The target was an FeS-binding protein from an Omnitrophica bacterium: MQEIKIELFIPGEFKDEPIICDMIKNFKVSMKIVEASFSTESGWAYLILSGEDDEINRVFDFLRKKGINVEVREK

The starting binder was a nanobody, numbered sequentially along its chain: QVQLVESGGGLVQAGGSLTLSCVASGRTSVSLTMGWFRQAPGKEREFVAAILKYDGSTNYADSVKGRFTISRDDAKNTVYLQMNSLKPEETAVYYCAASRRLRLSDDPSYYNYWGQGTQVTVSS

Predicted starting complex, target first:
């Protein structure tokens, strides 16, 4: 079980897709939304993601394959 | 904070081989990508190779593809660059870099942490 602070940068082409919902629904992780900002042009979210290493890696694979930019917060 | 320390540089004859190592320490969990760059005197820093932590996917500069191999040992927080068939043009300082971004980028601005570099000199 680990906890990781990530920022997501979601292009506007995904405005009608349930990215955040799919992350929780399809993987055994929990999530705290610290801040978020979504518009028709883009989305940004700062999340604290918790789960087993393998599940978090599966989330990373999901996001990367969609072309969603992910950055880990240093703090 | 992630600290990166390169080793394995040195003098080698053209056609030879050399293995570089980069040991990461500190909050290594924040680093999703690691890579190697090089800088020859009077030139800009040039991408060599990168590897993603979570699945081991790699990216190589065209000039080194087939001759260089990036790999990792997660237990040691170490990334390696195996360099084969070295050419004199590859004389440079080689830098290890790490990024908080989930992307195999060849752009040095995507990398947040840098080592001090290790000199590789390839003689004719």
């Amino acid at each position: 079980m680990q906890e990781i602070k990530i920022e997501l940068f979601i292009p506007g082409e995904f405005k009608d897709e349930p990215i955040i919902c799919d992350m929780i629904k399809n993987f055994k992780v929990s999530m705290k939304i610290v801040e978020a900002s979504f518009s028709t042009e883009s989305g940004w979210a700062y999340l604290i993601l918790s789960g087993e290493d393998d599940e978090i890696n599966r989330v990373f694979d999901f996001l990367r394959k969609k072309g969603i930019n992910v950055e880990v917060r240093e703090k | 904070q992630v600290q990166l320390v390169e080793s394995g540089g040195g003098l080698v004859q053209a056609g030879g081989s050399l293995t570089l190592s980069c040991v990461a320490s500190g909050r290594t969990s924040v680093s999703l990508t690691m890579g190697w760059f090089r800088q020859a005197p009077g030139k800009e820093r040039e991408f060599v190779a990168a590897i993603l932590k979570y699945d081991g996917s790699t990216n190589y500069a065209d000039s080194v593809k087939g001759r260089f191999t990036i790999s990792r040992d997660d237990a040691k927080n170490t990334v390696y660059l195996q360099m084969n068939s070295l050419k004199p043009e590859e004389t440079a300082v080689y830098y290890c870099a790490a990024s908080r971004r989930l992307r195999l980028s060849d752009d040095p601005s995507y990398y947040n942490y840098w080592g001090q570099g290790t000199q590789v000199t390839v003689s004719s």

All structures and binding effects were computed estimates, which would require confirmation by experiment.

## Candidate R100L

Binder R100, in CDR3, formed a salt bridge with target E71, hydrogen-bonded to the V72 backbone and packed against V72 and E74. Predicted affinity after R100L stood far below that of the working design, initially the starting nanobody. No reliable pose emerged, plausibly because leucine could not replace arginine's charge and side-chain hydrogen bonding.

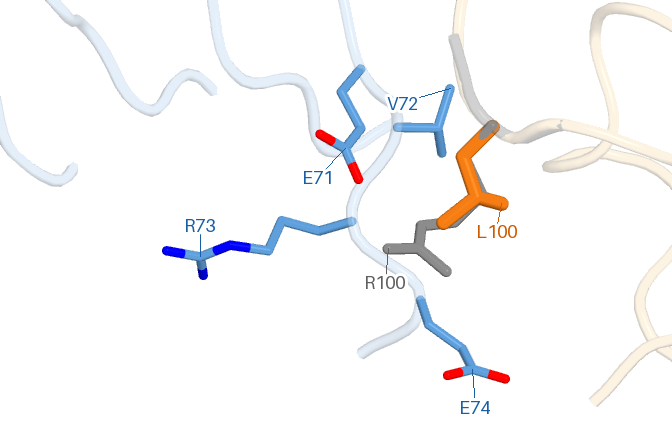
R100L overlaid on the earlier pose, with the old side chain gray, the new one orange and target E71, V72, R73 and E74 blue. Here and below, any dashes link polar atoms that lie close in one sampled model; the discussion ignores those that don't recur across predictions.

## Candidate R27A, Y113I

Binder R27 (CDR1) hydrogen-bonded to the backbone of target E74, while binder Y113 (CDR3) both packed against and hydrogen-bonded to that glutamate. R27A and Y113I together sharply decreased computed affinity relative to the working design. The binder could not be placed confidently. Neither replacement side chain can donate a hydrogen bond, a possible cause, though their effects were not separated.

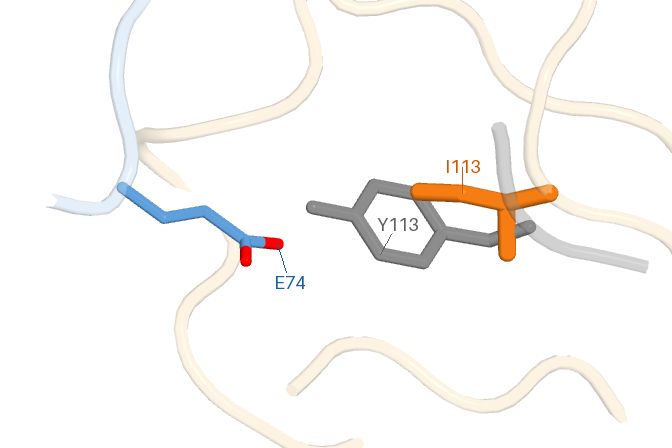
Y113I beside target E74.

## Candidate V30P, N112G

Binder V30 (CDR1) rested on target V72, and binder N112 (CDR3) grazed target E71. The model suggested that V30P with N112G left affinity much lower than before. The pose was uncertain. Proline restricts a backbone and glycine frees it, so either may have disturbed its loop.

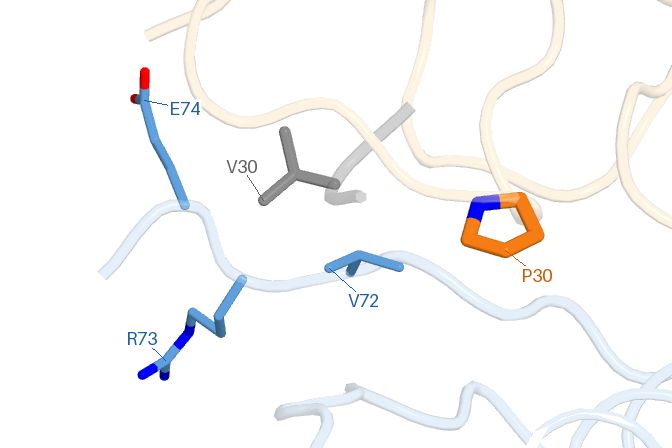
V30P overlaid on the earlier pose, near target V72, R73 and E74.

## Candidate Y54M, D55E

In CDR2, binder Y54 lay against the target's helical residues N57, F60, D61 and R64, hydrogen-bonding to the last two. Its neighbor D55 formed a salt bridge with target R64, close to the like-charged D61. With Y54M and D55E, the binder's predicted hold loosened greatly. No dependable pose resulted, perhaps because the tyrosine ring and hydroxyl were gone, or because the longer acid approached target D61.

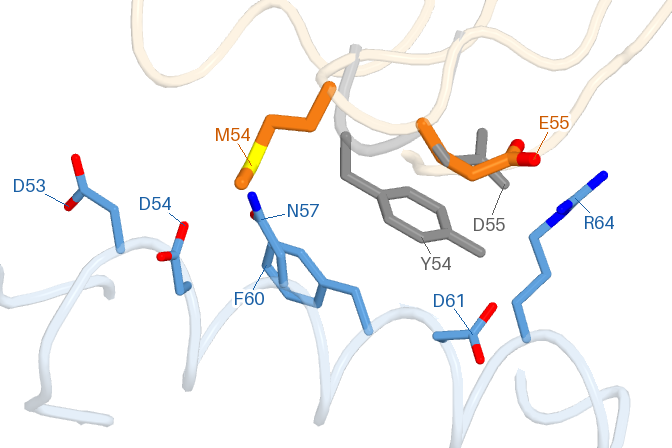
Y54M and D55E overlaid on the earlier pose, near target N57, F60, D61 and R64.

## Candidate Y54E

Y54E alone replaced the same helix-facing tyrosine with an acid. Predicted binding deteriorated severely, and the complex had no convincing arrangement. Glutamate probably covered target F60 poorly while bringing negative charge near D61.

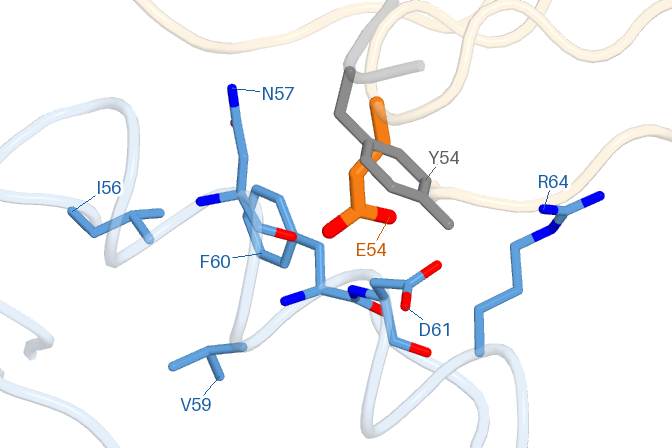
Y54E overlaid on the earlier pose, near target N57, F60, D61 and R64.

## Candidate Y54R

Y54R placed a positive charge where the tyrosine had hydrogen-bonded to target D61 and R64. Computed affinity stood far below that of the working design, again without a trustworthy pose. As neither charge was tolerated, the site seemed to prefer tyrosine's shape and neutral hydroxyl.

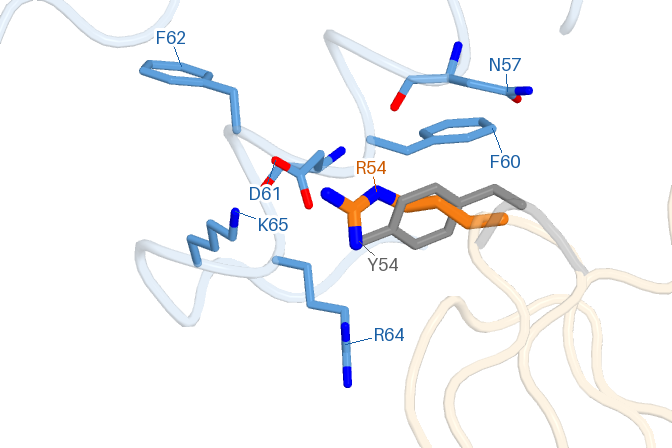
Y54R overlaid on the earlier pose, near target N57, F60, D61 and R64.

## Candidate S29Y, D55G

Binder S29 (CDR1) only brushed target I4, whereas binder D55 paired with target R64. S29Y with D55G greatly decreased predicted affinity. The new contacts could not be established. Added bulk in CDR1, a lost salt bridge or a looser CDR2 could each have contributed.

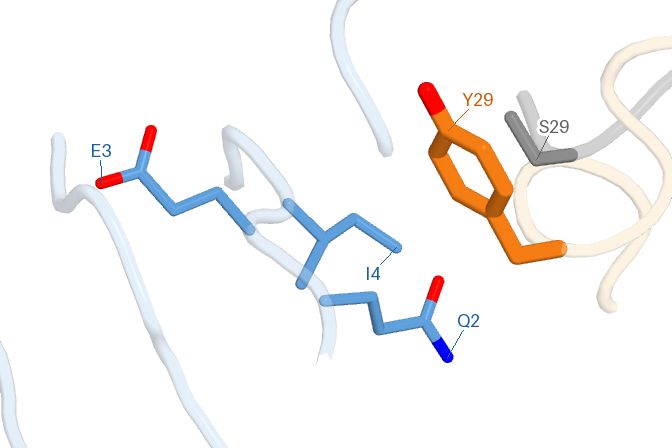
S29Y near target Q2, E3 and I4.

## Candidate R103H

Binder R103, in CDR3, had no persistent contact with the target. The model suggested that R103H left affinity higher than before, and this candidate became the working design. Histidine also lacked a stable contact, so the interface did not explain the gain.

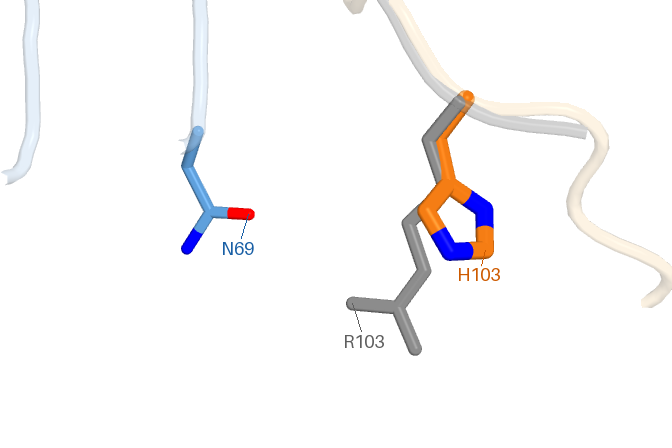
R103H near target N69.

## Candidate L32I, R101W

Binder L32 (CDR1) packed against target F60 and V72, and binder R101 (CDR3) lay on target E71 in a salt bridge. With L32I and R101W, the modelled hold tightened, and both mutations were carried forward.

Binder I32 retained only V72, whereas W101 spread across target F9, N69, V70 and E71. The broad indole ring on these strand residues may have outweighed the loss of both the salt bridge and binder Y54's hydrogen bond to target R64, although neither mutation was tested alone.

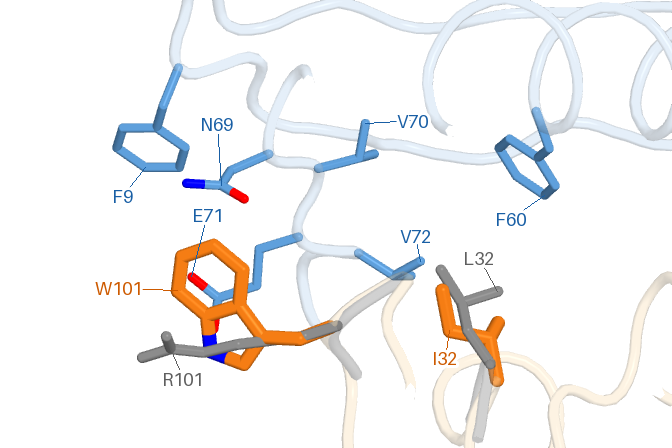
R101W and L32I with target F9, F60, N69, V70, E71 and V72.

## Candidate D55K, R100I

Binder D55 sat near the negative charge of target D61, while binder R100 engaged target E71, V72 and E74. Predicted binding after D55K and R100I deteriorated greatly, leaving no credible pose. The result echoed R100L, suggesting that a hydrophobic residue could not stand in for this arginine, but the lysine might also have repelled target R64.

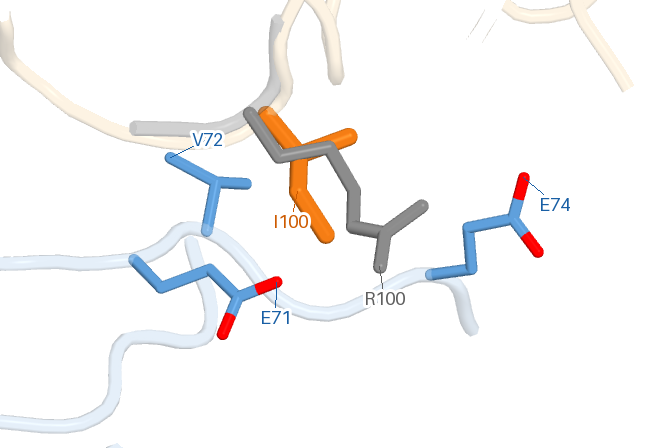
R100I overlaid on the earlier pose, near target E71, V72 and E74.

## Candidate S29N, H103R

In the working design, S29 had no lasting target contact and H103 scarcely reached target N69. Computed affinity after S29N and the reversion H103R stood above that of the working design, and both were kept.

Binder N29 made no stable contact, but R103 now hydrogen-bonded to target N69, and binder Y54 regained its bond to target R64. The arginine had made no such bond originally, so its value may have depended on the mutations around it. Its share of the gain was not isolated.

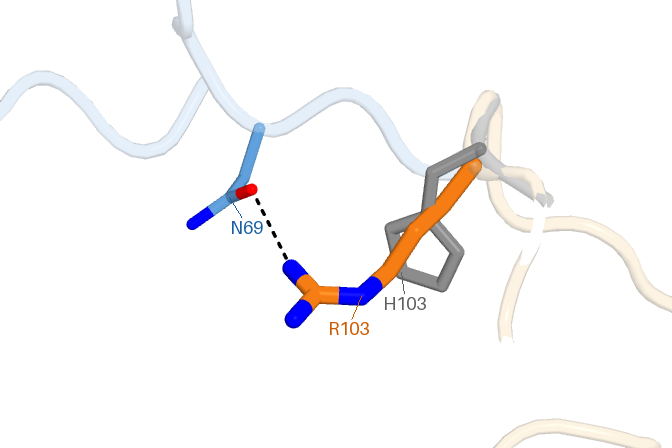
H103R beside target N69.

## Candidate Y54S

Y54S kept a hydroxyl but removed the ring spanning target N57, F60, D61 and R64. Predicted affinity decreased relative to the working design. Serine still touched N57 and F60, but was apparently too short to pack against or hydrogen-bond with D61 and R64.

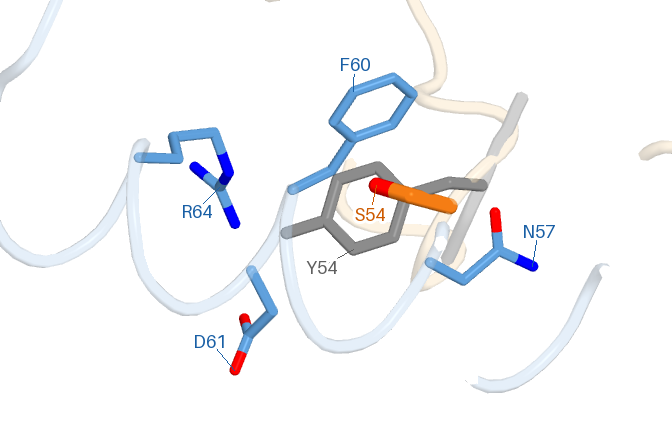
Y54S with target N57, F60, D61 and R64.

## Candidate V30I, L52I

Binder V30 contacted target V72, and binder L52 (CDR2) leaned on target R64. The model suggested that V30I with L52I left affinity lower than before. Both contacts survived, and I30 also reached target E74. Binder Y54 gained a hydrogen bond to the target's D61 backbone but stopped packing against R64, hinting that even conservative mutations could unsettle a neighbor.

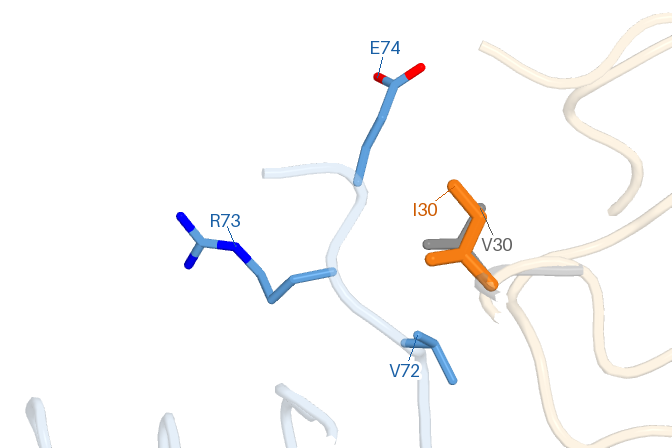
V30I with target V72, R73 and E74.

## Candidate L52I, D107S

Binder L52 packed against target R64, while binder D107 (CDR3) had no regular target partner. With L52I and D107S, the predicted hold loosened greatly. Neither position changed its contacts, but binder Y54 again lost its packing on R64. This recurrence suggested that isoleucine's branching disturbed the tyrosine, though the contacts did not explain the larger penalty.

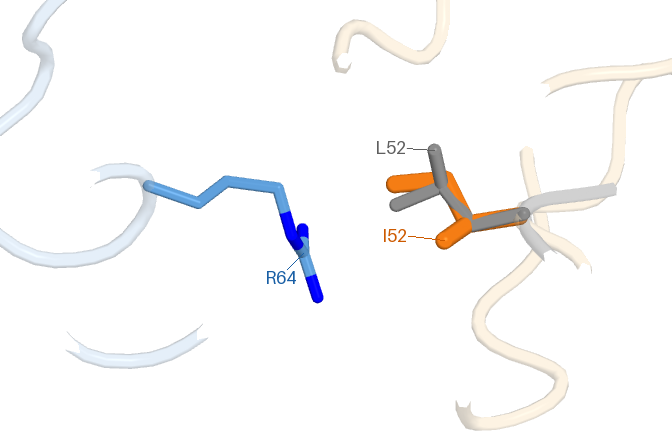
L52I beside target R64.

## Candidate V30G, Y54P

Binder V30 and Y54 rested on target V72 and the target helix, respectively. Computed binding after V30G and Y54P deteriorated severely. Glycine lost the V72 contact, and proline kept only target N57 and F60, without hydrogen bonds. Reduced coverage at either site, or both, was the likely cause.

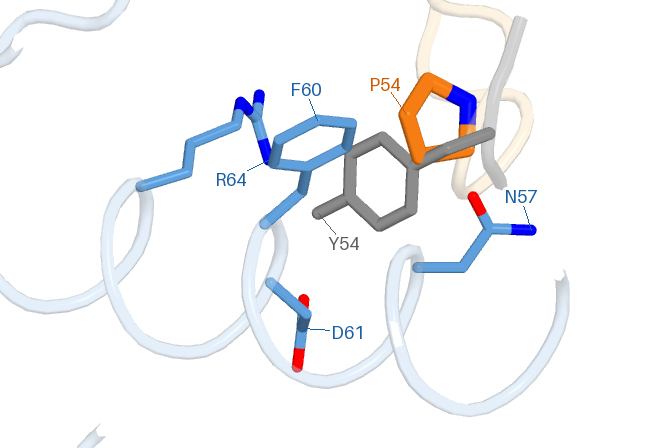
Y54P with target N57, F60, D61 and R64.

## Candidate R100K

Binder R100 by now formed salt bridges with both target E71 and E74, besides bonding to V72. Predicted affinity after R100K stood far below that of the working design.

Lysine kept the E71 bridge, along with the packing and backbone pairing at V72. It lost E74, which binder V30 now touched, and the additional hydrogen bond to V72. Positive charge alone therefore seemed insufficient, probably because arginine's guanidinium group can engage more partners at once.

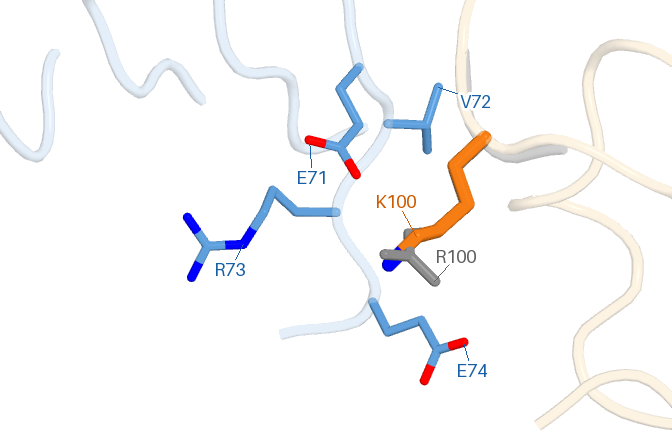
R100K with target E71, V72, R73 and E74.

## Candidate R100D, L102F

Binder R100 bridged target E71 and E74, while binder L102 (CDR3) nestled against target F60, R64 and V70 and paired with the V70 backbone. R100D with L102F sharply decreased computed affinity, and no pose could be assigned with confidence. Aspartate was probably repelled by the glutamates, and phenylalanine may have crowded its site.

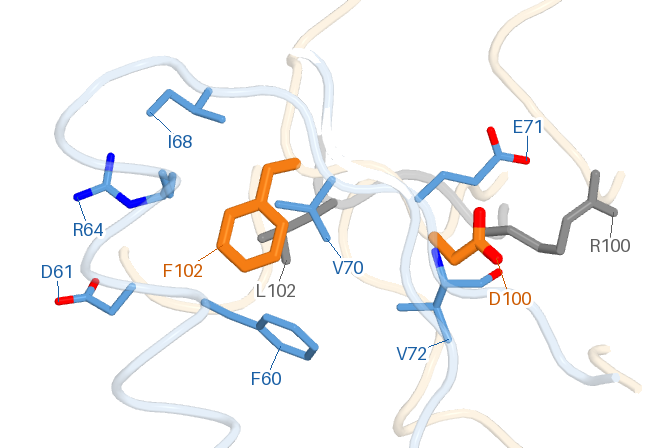
R100D and L102F overlaid on the earlier pose, near target F60, R64, V70, E71 and V72.

## The final design and the target's preferences

The best design carried S29N, L32I and R101W: QVQLVESGGGLVQAGGSLTLSCVASGRTNVSITMGWFRQAPGKEREFVAAILKYDGSTNYADSVKGRFTISRDDAKNTVYLQMNSLKPEETAVYYCAASRWLRLSDDPSYYNYWGQGTQVTVSS

It had a confidently modelled interface and was predicted to bind far better than the starting nanobody.

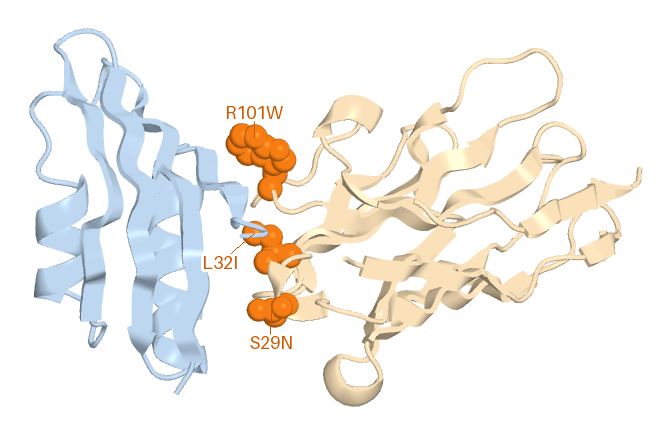
The final complex, with the target pale blue, the binder pale orange and side chains differing from the start as orange spheres.

The predictions favored a CDR3 paired with the target strand through backbone hydrogen bonds, from binder positions 100 and 102 to target V72 and V70. Position 100 called for arginine to span target E71 and E74. The best design also had a broad aromatic at 101, leucine at 102 and a hydrogen-bonding arginine at 103, although the evidence for these was less direct.

Against the target helix, the predictions favored tyrosine at binder position 54, whose ring supplied packing and whose hydroxyl supplied hydrogen bonds. Binder L52, D55 and S57 surrounded target R64 with packing, a salt bridge and a hydrogen bond, respectively. Elsewhere, the binder's aliphatic V30 and I32 covered target V72, and its R27 and Y113 hydrogen-bonded to target E74.

The predictions disfavored every replacement tried for binder R100 or Y54, even the charge-conserving R100K. They also disfavored combinations that introduced L52I, replaced D55, placed proline or glycine at position 30, or removed R27 and Y113 together.